Side-chain requirements for a minibinder against a Lactococcus peptidase-domain protein

A phenylalanine near the C-terminus of the target offers an aromatic surface on which a binder helix can rest, beside a strand whose backbone is available for pairing. The target is a Peptidase S24/S26A/S26B/S26C domain-containing protein from Lactococcus, and the binder is a 90-residue miniprotein. Every structure and binding effect described here is computed rather than measured.

Target sequence: MMENEKEKTELRHIKISAIINASDEHEPDIKNEQVVGLEPLRGQELENGEYYFIKYQGKKMIRKIYFAENGLMLIRVNPKYPSEYYEFTEDKGKQLVVLAKINIHYKFNK

Starting binder: MELDADLDDEDFEELLEIYKKYKQFKFRVEFTPGEGPFMEVWIEVDDDDFFDDDDDFQDAIQDLLSDLKDVFMKIVKKKKKKKKKKKKKN

This is the structural model for those sequences.
């Protein structure tokens, strides 16, 4: 884990990013008070069914992302919250920006 | 350090104590308010003799994040109480 490309690039100057969650939007997968890691994408493609930290409609948020025909399904896994569909667009003002991959199994909590 | 969030003096002092306790780290926090609030944390650690052991490094990071979590959860709880009492400003 520490020996991947992230570790190689920053062995002498380590950068760690995380989110402390105070939302029930992703329960039971991500709980209130849970700390999750942020992993830079470094050109990697999105992975179907994974959690991402995104900027969309001027807001930063956590979403589980599933591929759709011409866009992405943006899921909050707590069923109290609606899912959203993002259609791919060339309009930069409406584009979804993926900031990082979420690591919900990061050992900050244990 | 970007702390333009709506913090009372007690919360601000607690954050300052965390910065003093962990001066070997360079870290920054950012609050995102709202119905689903969260805190982003960025931590930079220089290569340092103090952290030669990987376990010591992980322990220090966990301690920092735990202290930040405790302060953040207090801030979130205080904002929920203020919302109930201050439905209207004043």
């Amino acid at each position: 884990m520490m020996e991947n490309e992230k570790e190689k690039t920053e062995l002498r100057h380590i950068k760690i990013s995380a989110i402390i969650n105070a939302s029930d939007e992703h329960e039971p997968d991500i709980k209130n008070e849970q700390v999750v890691g942020l992993e830079p994408l470094r050109g990697q493609e999105l992975e179907n069914g994974e959690y991402y930290f995104i900027k969309y409609q001027g807001k930063k948020m956590i979403r589980k992302i599933y591929f759709a025909e011409n866009g992405l399904m943006l899921i909050r896994v707590n069923p109290k919250y609606p899912s959203e569909y993002y259609e791919f667009t060339e309009d930069k003002g409406k584009q979804l920006v993926v900031l990082a991959k979420i690591n919900i199994h990061y050992k900050f909590n244990k | 350090m970007e702390l333009d969030a709506d913090l009372d003096d007690e919360d601000f002092e607690e954050l300052l104590e965390i910065y003093k306790k962990y001066k070997q780290f360079k870290f920054r926090v950012e609050f995102t308010p709202g119905e689903g609030p969260f805190m982003e944390v960025w931590i930079e650690v220089d290569d340092d003799d103090f952290f030669d052991d990987d376990d010591d490094f992980q322990d220090a990071i966990q301690d920092l994040l735990s202290d930040l979590k405790d302060v953040f959860m207090k801030i979130v709880k205080k904002k929920k109480k203020k919302k109930k009492k201050k439905k209207k400003k004043n």

In the starting model, the binder's second strand pairs with the target backbone from Arg12 to Ala22. Its second helix covers the target's Ile16, Ile20, Ala22 and Phe108, while binder Glu30 and Glu40 form salt bridges with target Lys60. Each design is compared with the parent, the best sequence so far.

With V41Y/D46L/K69L/F72L, predicted binding falls sharply. Binder Tyr41 keeps the backbone pairing of valine and spreads onto target Ala18 and Val35, but Leu69 gives up the lysine's contact with target Glu33. Binder Leu72 only grazes target Ile20, where phenylalanine covers Ile20 and Ala22. The pose shifts, suggesting that this redistribution of bulk fits poorly.

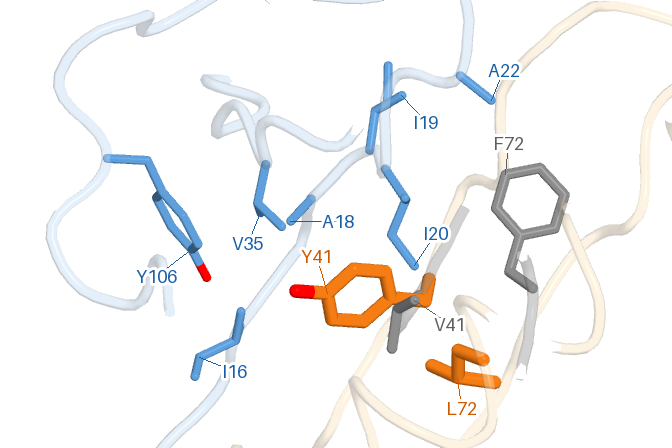
V41Y and F72L near target Ala18, Ile20, Ala22 and Val35, with old side chains gray, new ones orange and target residues blue. Only one of the repeated predictions is pictured each time, with dashes for its possible hydrogen bonds; the description keeps to bonds found in a majority of the models.

The binder is next changed by G36T, with no net effect on predicted binding. Threonine gives this loop contact with target Ser23 and a hydrogen bond to Glu25, both largely beyond the reach of glycine. Binder Val76 meanwhile leaves target Ala22, which may offset the gain.

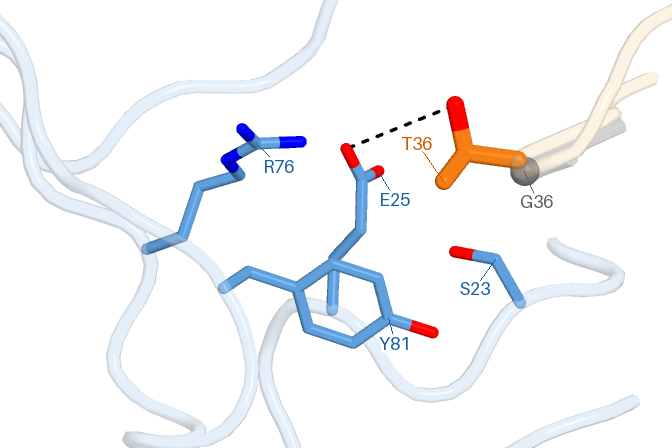
G36T beside target Ser23 and Glu25.

The result for V45T is improved binding in the prediction. Threonine retains valine's strand-favoring branched shape and adds a hydroxyl. The binder backbone here now hydrogen-bonds to target His13, whereas valine pairs with Ile14. Farther away, binder Phe38 reaches target Met61, Gln62 bonds to the backbone of target Asn109, and Leu65 meets target Tyr106. The benefit may therefore reflect better seating overall. This design becomes the parent.

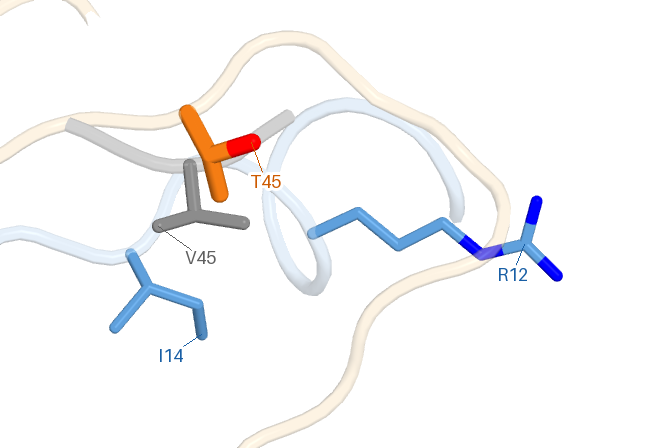
V45T near target Arg12 and Ile14.

Predicted affinity for the K80R variant stays about the same. The binder's lysine has no lasting partner, while arginine reaches the backbone of target Ala22. A peripheral hydrogen bond probably gains little over one to water.

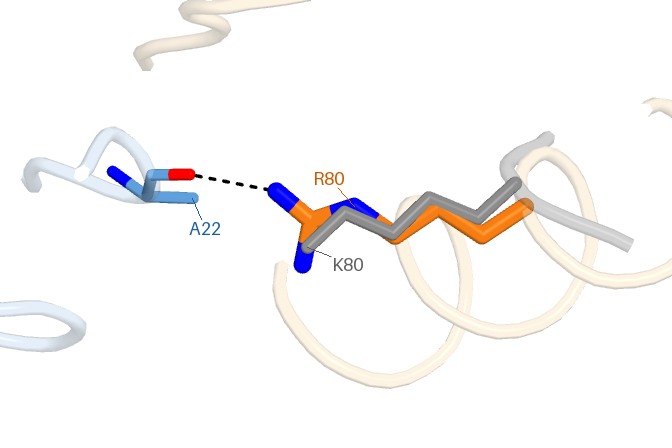
K80R beside target Ala22.

With K69R, modelled binding also stays put. Both side chains lie against target Ile20, Glu33 and Phe108. Arginine exchanges the Glu33 salt bridge for a hydrogen bond to the backbone of target Lys110, which also gains a salt bridge from binder Asp59. The trade appears even.

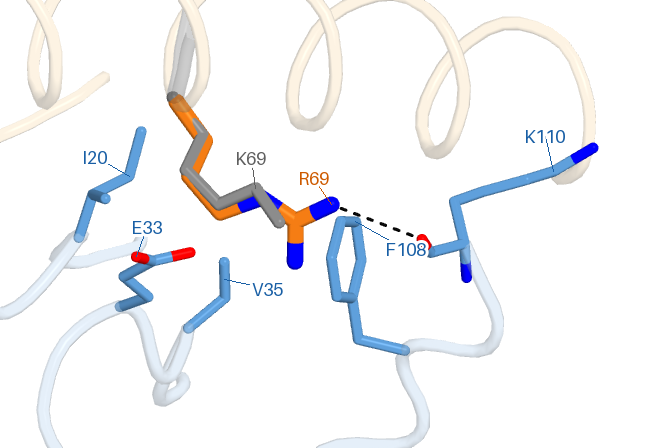
K69R among target Ile20, Glu33, Phe108 and Lys110.

Introducing F38Q/D48E/F57G/L65F impairs predicted binding. Binder Gln38 bonds to the backbone of target Lys60 but abandons the ring's packing against Phe53 and Met61, and Gly57 has no side chain to cover target Ile16. These nonpolar losses may outweigh the new salt bridge from binder Glu48 to target Arg12 and the wider reach of binder Phe65.

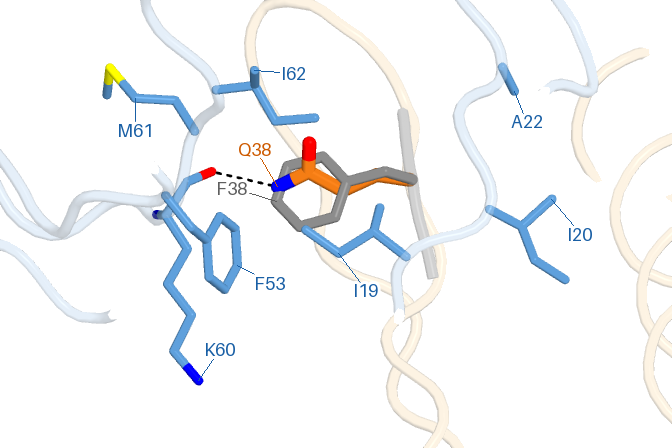
F38Q near target Ile19, Phe53, Lys60 and Met61.

For F50L/F57L/L65F/F72Y, the prediction is much poorer binding. Binder position 50 stays out of contact, Leu57 loses target Ile16, and Tyr72 retains target Ala22 but loses Ile20. Binder Phe65 touches more of the hydrophobic face than leucine does, yet Gln62 loses its bonds to the backbone of target Lys107 and Asn109. The larger ring may displace the helix, although it is not tested alone.

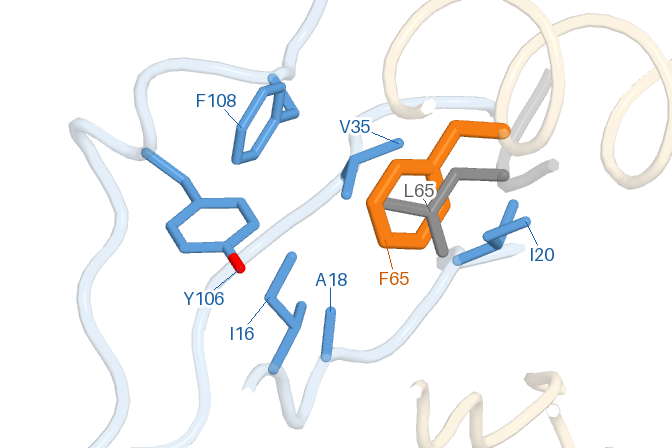
L65F among target Ile16, Ala18, Ile20, Val35, Tyr106 and Phe108.

Predicted affinity for the E44K/F50M/I61V/L65I variant goes down. Binder Lys44 gains a salt bridge to target Glu10 but leaves Lys15, which Met50 only brushes. Binder Val61 keeps target Ile16 and adds Phe108, while Ile65 trades target Tyr106 for Val35. The same backbone bonds from binder Gln62 disappear, possibly because branching close to the backbone at positions 61 and 65 suits the helix less well.

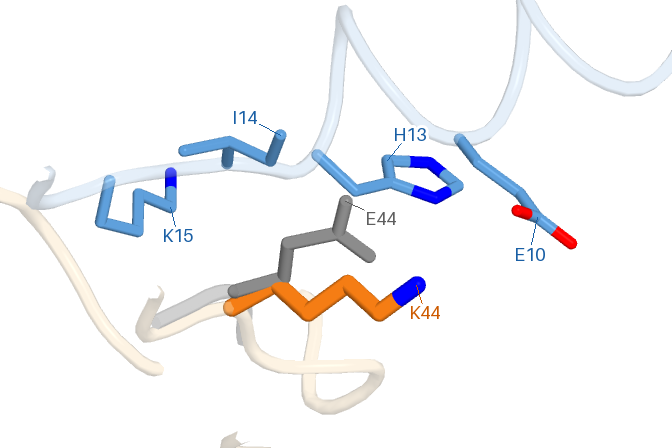
E44K near target Glu10, His13 and Lys15.

With W42I/T45E/F51E/D52M, computed binding holds roughly steady. Binder position 42 makes only glancing contact as either tryptophan or isoleucine, and positions 51 and 52 make no sustained contact. Binder Glu45 loses the bond to target His13 but lies against Arg12, so threonine is not the only workable residue here.

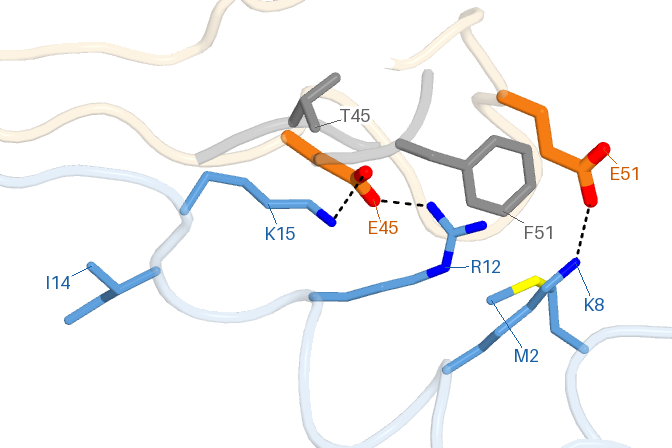
T45E and F51E near target Arg12, Ile14 and Lys15.

The binder is changed by W42D/D47L/K69R/K80R, and predicted binding is enhanced. Binder Asp42 replaces a largely idle tryptophan and hydrogen-bonds to target Ser17. Binder Leu47, unlike the parent's unengaged aspartate, pairs with the backbone of target Arg12 and rests against Arg12 and Ile14. The arginines repeat their earlier contacts. Since each is neutral alone, the gain plausibly involves positions 42 and 47, although neither is isolated. All four substitutions pass into the new parent.

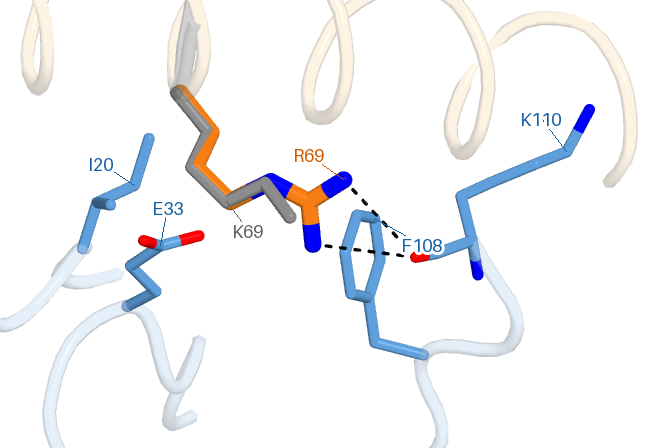
K69R beside target Ile20, Glu33, Phe108 and Lys110.

The prediction for G36R/P37A/F72E/R80Y is far poorer binding. No reliable placement emerges, so new contacts cannot be assigned. In the parent, binder Pro37, Phe72 and Arg80 converge on target Ala22, with Gly36 alongside. Disturbing this cluster, and putting a charge where a ring covers target Ile20, is a plausible cause.

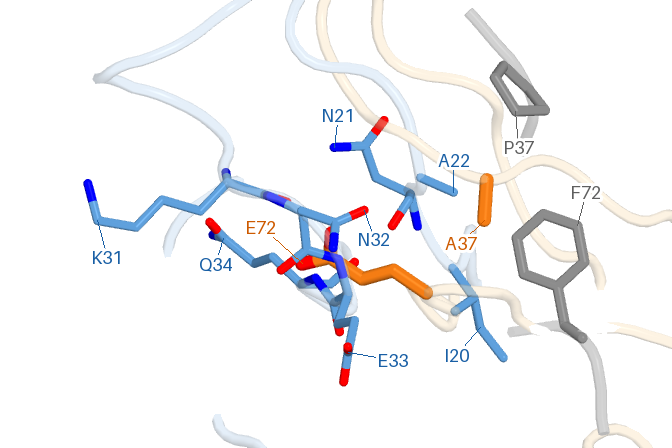
P37A and F72E, overlaid on the parent's pose, near target Ile20, Ala22 and Glu33.

Predicted affinity for the D42Q/E44Y/L65Y/M73Q variant drops steeply. Binder Gln42 and Tyr44 both lie against target Lys15, forfeiting hydrogen bonds to Ser17 and His13, and Gln73 loses methionine's contact with target Ala22. Binder Tyr65 hydrogen-bonds to target Tyr106, but neighboring helix residues lose contacts with target Phe108, Asn109 and Lys110. Both strand and helix appear to suffer.

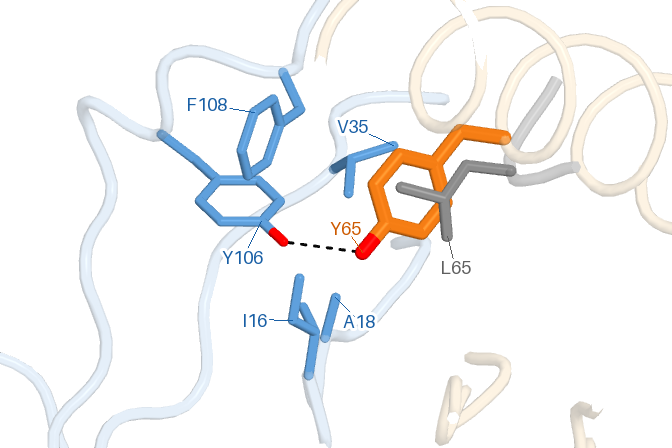
L65Y among target Ile16, Ala18, Val35, Tyr106 and Phe108.

With T32Q, predicted binding stays where it is. The longer side chain on the binder's first strand rests against target Lys60, which threonine scarcely reaches, but this contact seems to add little.

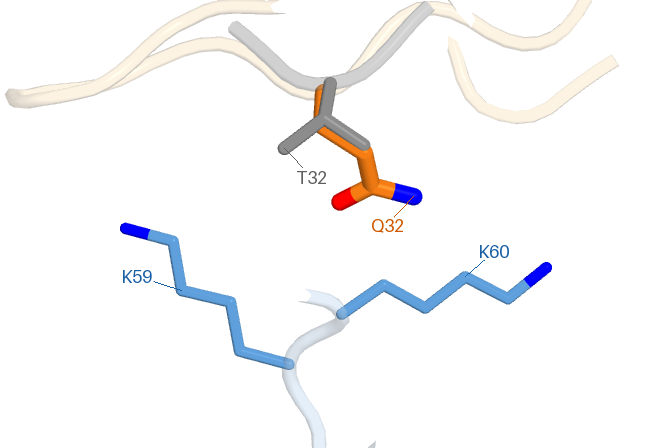
T32Q near target Lys59 and Lys60.

Changing the binder by K77A has no net predicted effect. Neither lysine nor alanine engages the target from this helix position, consistent with its tolerance of a shorter side chain.

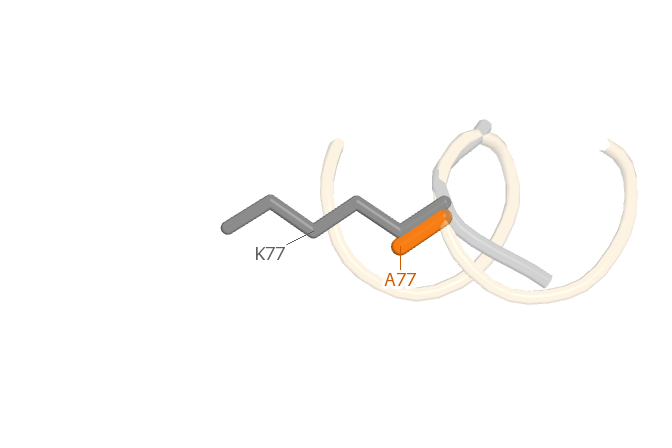
K77A, with no target residue close enough to be drawn.

For E30L/P37Y/I61V/S66K, poorer binding is predicted. Binder Tyr37 and Val61 preserve the contacts with target Ala22 and Ile16. However, Leu30 cannot form the salt bridge to target Lys60, and Lys66 brings a like charge toward target Lys110 while losing serine's close contact. Binder Glu35 also approaches target Glu25, so poorer charge matching may contribute.

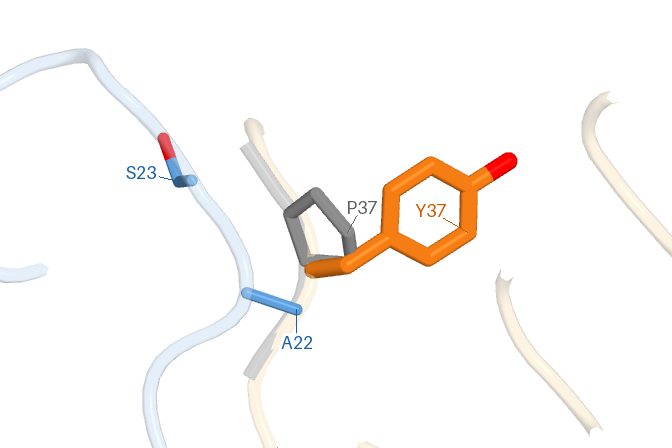
P37Y beside target Ala22 and Ser23.

Predicted affinity for the G36A variant is essentially unchanged. The added methyl group meets target Glu25, which glycine only skims. As with threonine, this loop position accepts a small side chain without evident benefit.

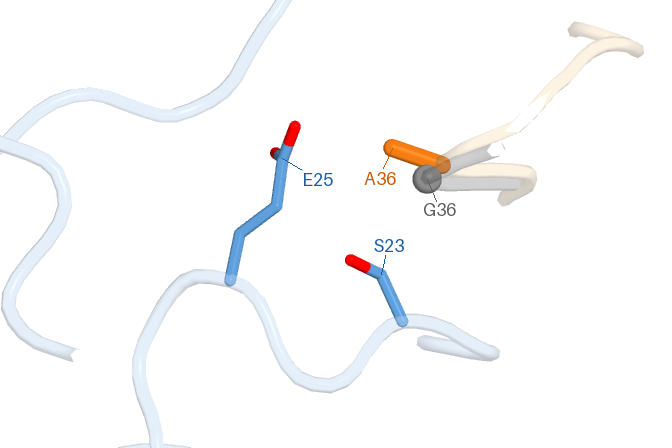
G36A near target Ser23 and Glu25.

With E40K/T45V/D63P/S66A, modelled binding goes down. Binder Lys40 lies along target Ile19, Leu38 and Phe53 but sacrifices the Lys60 salt bridge, and Val45 reverses an earlier gain, losing the bond to target His13. Binder Pro63 removes the salt bridge to target Lys110 and may distort the helix. Ala66 adds contact with target Phe108, evidently without compensating.

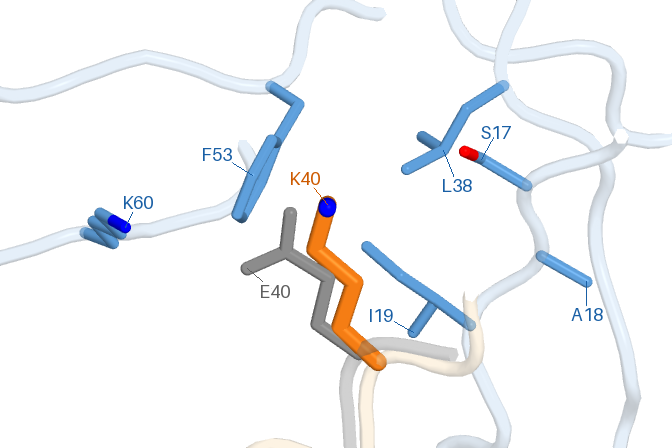
E40K near target Ile19, Leu38, Phe53 and Lys60.

The substitutions T45M/D48H/R69E/M73Y bring a large predicted impairment. Binder Met45 loses the bond to target His13, and His48 loses the salt bridge to target Arg12. Binder Glu69 gives up target Ile20 and Lys110, and may be repelled by Glu33. Binder Tyr73 bonds to the backbone of target Glu33 but leaves Ala22. The losses span the interface, so no single cause stands out.

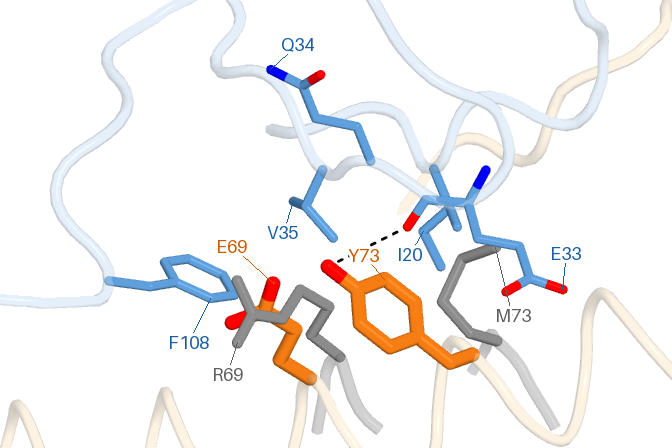
R69E and M73Y near target Ile20, Glu33, Val35 and Phe108, with the parent overlaid on the new pose.

For F38I, predicted binding is about unaffected. Isoleucine keeps target Ile19 and Phe53 covered while relinquishing Lys60 and Met61, and binder Thr32 and Glu35 pick up target Lys59. An aromatic ring thus appears dispensable here when another hydrophobic side chain replaces it.

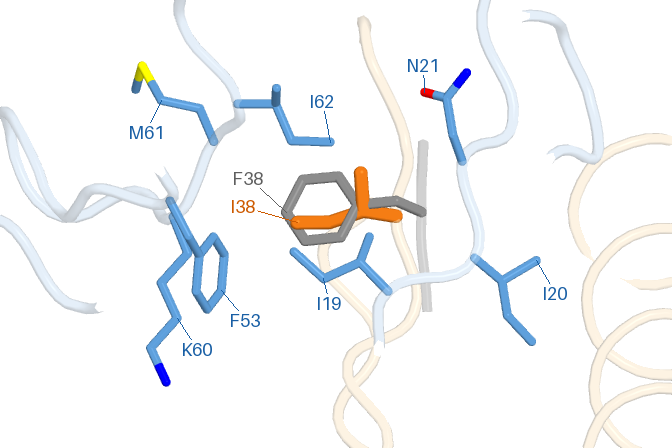
F38I near target Ile19, Phe53, Lys60 and Met61.

The best design overall carries W42D/V45T/D47L/K69R/K80R. It is predicted to bind far better than the starting sequence, with a confidently modelled interface.

Final binder: MELDADLDDEDFEELLEIYKKYKQFKFRVEFTPGEGPFMEVDIETDLDDFFDDDDDFQDAIQDLLSDLRDVFMKIVKKKRKKKKKKKKKN

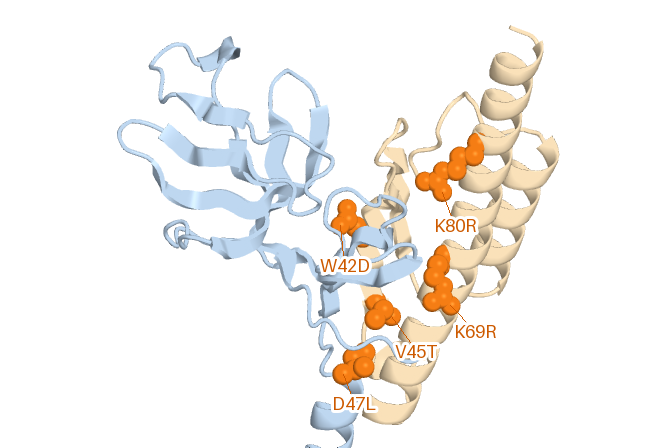
The final complex, with the target pale blue, the binder pale orange and side chains that differ from the start as orange spheres.

The predictions favor a binder that pairs with the target backbone from Arg12 to Ala22 and matches the side chains along it. On the binder, this means a hydrophobic residue at 38 for target Ile19 and Phe53, aspartate at 42 for Ser17, threonine at 45 near His13, and leucine at 47 for Arg12 and Ile14. Of these, only threonine improves the prediction in isolation. Acidic residues at binder positions 30, 40, 48 and 63 complement target Lys60, Arg12 and Lys110.

On the helix, the favored arrangement places binder Phe57 and Ile61 against target Ile16, Leu65 against Tyr106 and Phe108, and Phe72 and Met73 over the Ile20–Ala22 patch. Binder Gln62 bonds to the target's C-terminal backbone, and either lysine or arginine suits position 69 beside target Glu33. The predictions argue against aromatics at 65, replacing Phe57 or Phe72, and removing complementary charges, though all these warnings come from combined substitutions. Extra peripheral contacts from positions 32, 36 and 80 bring no predicted benefit on their own.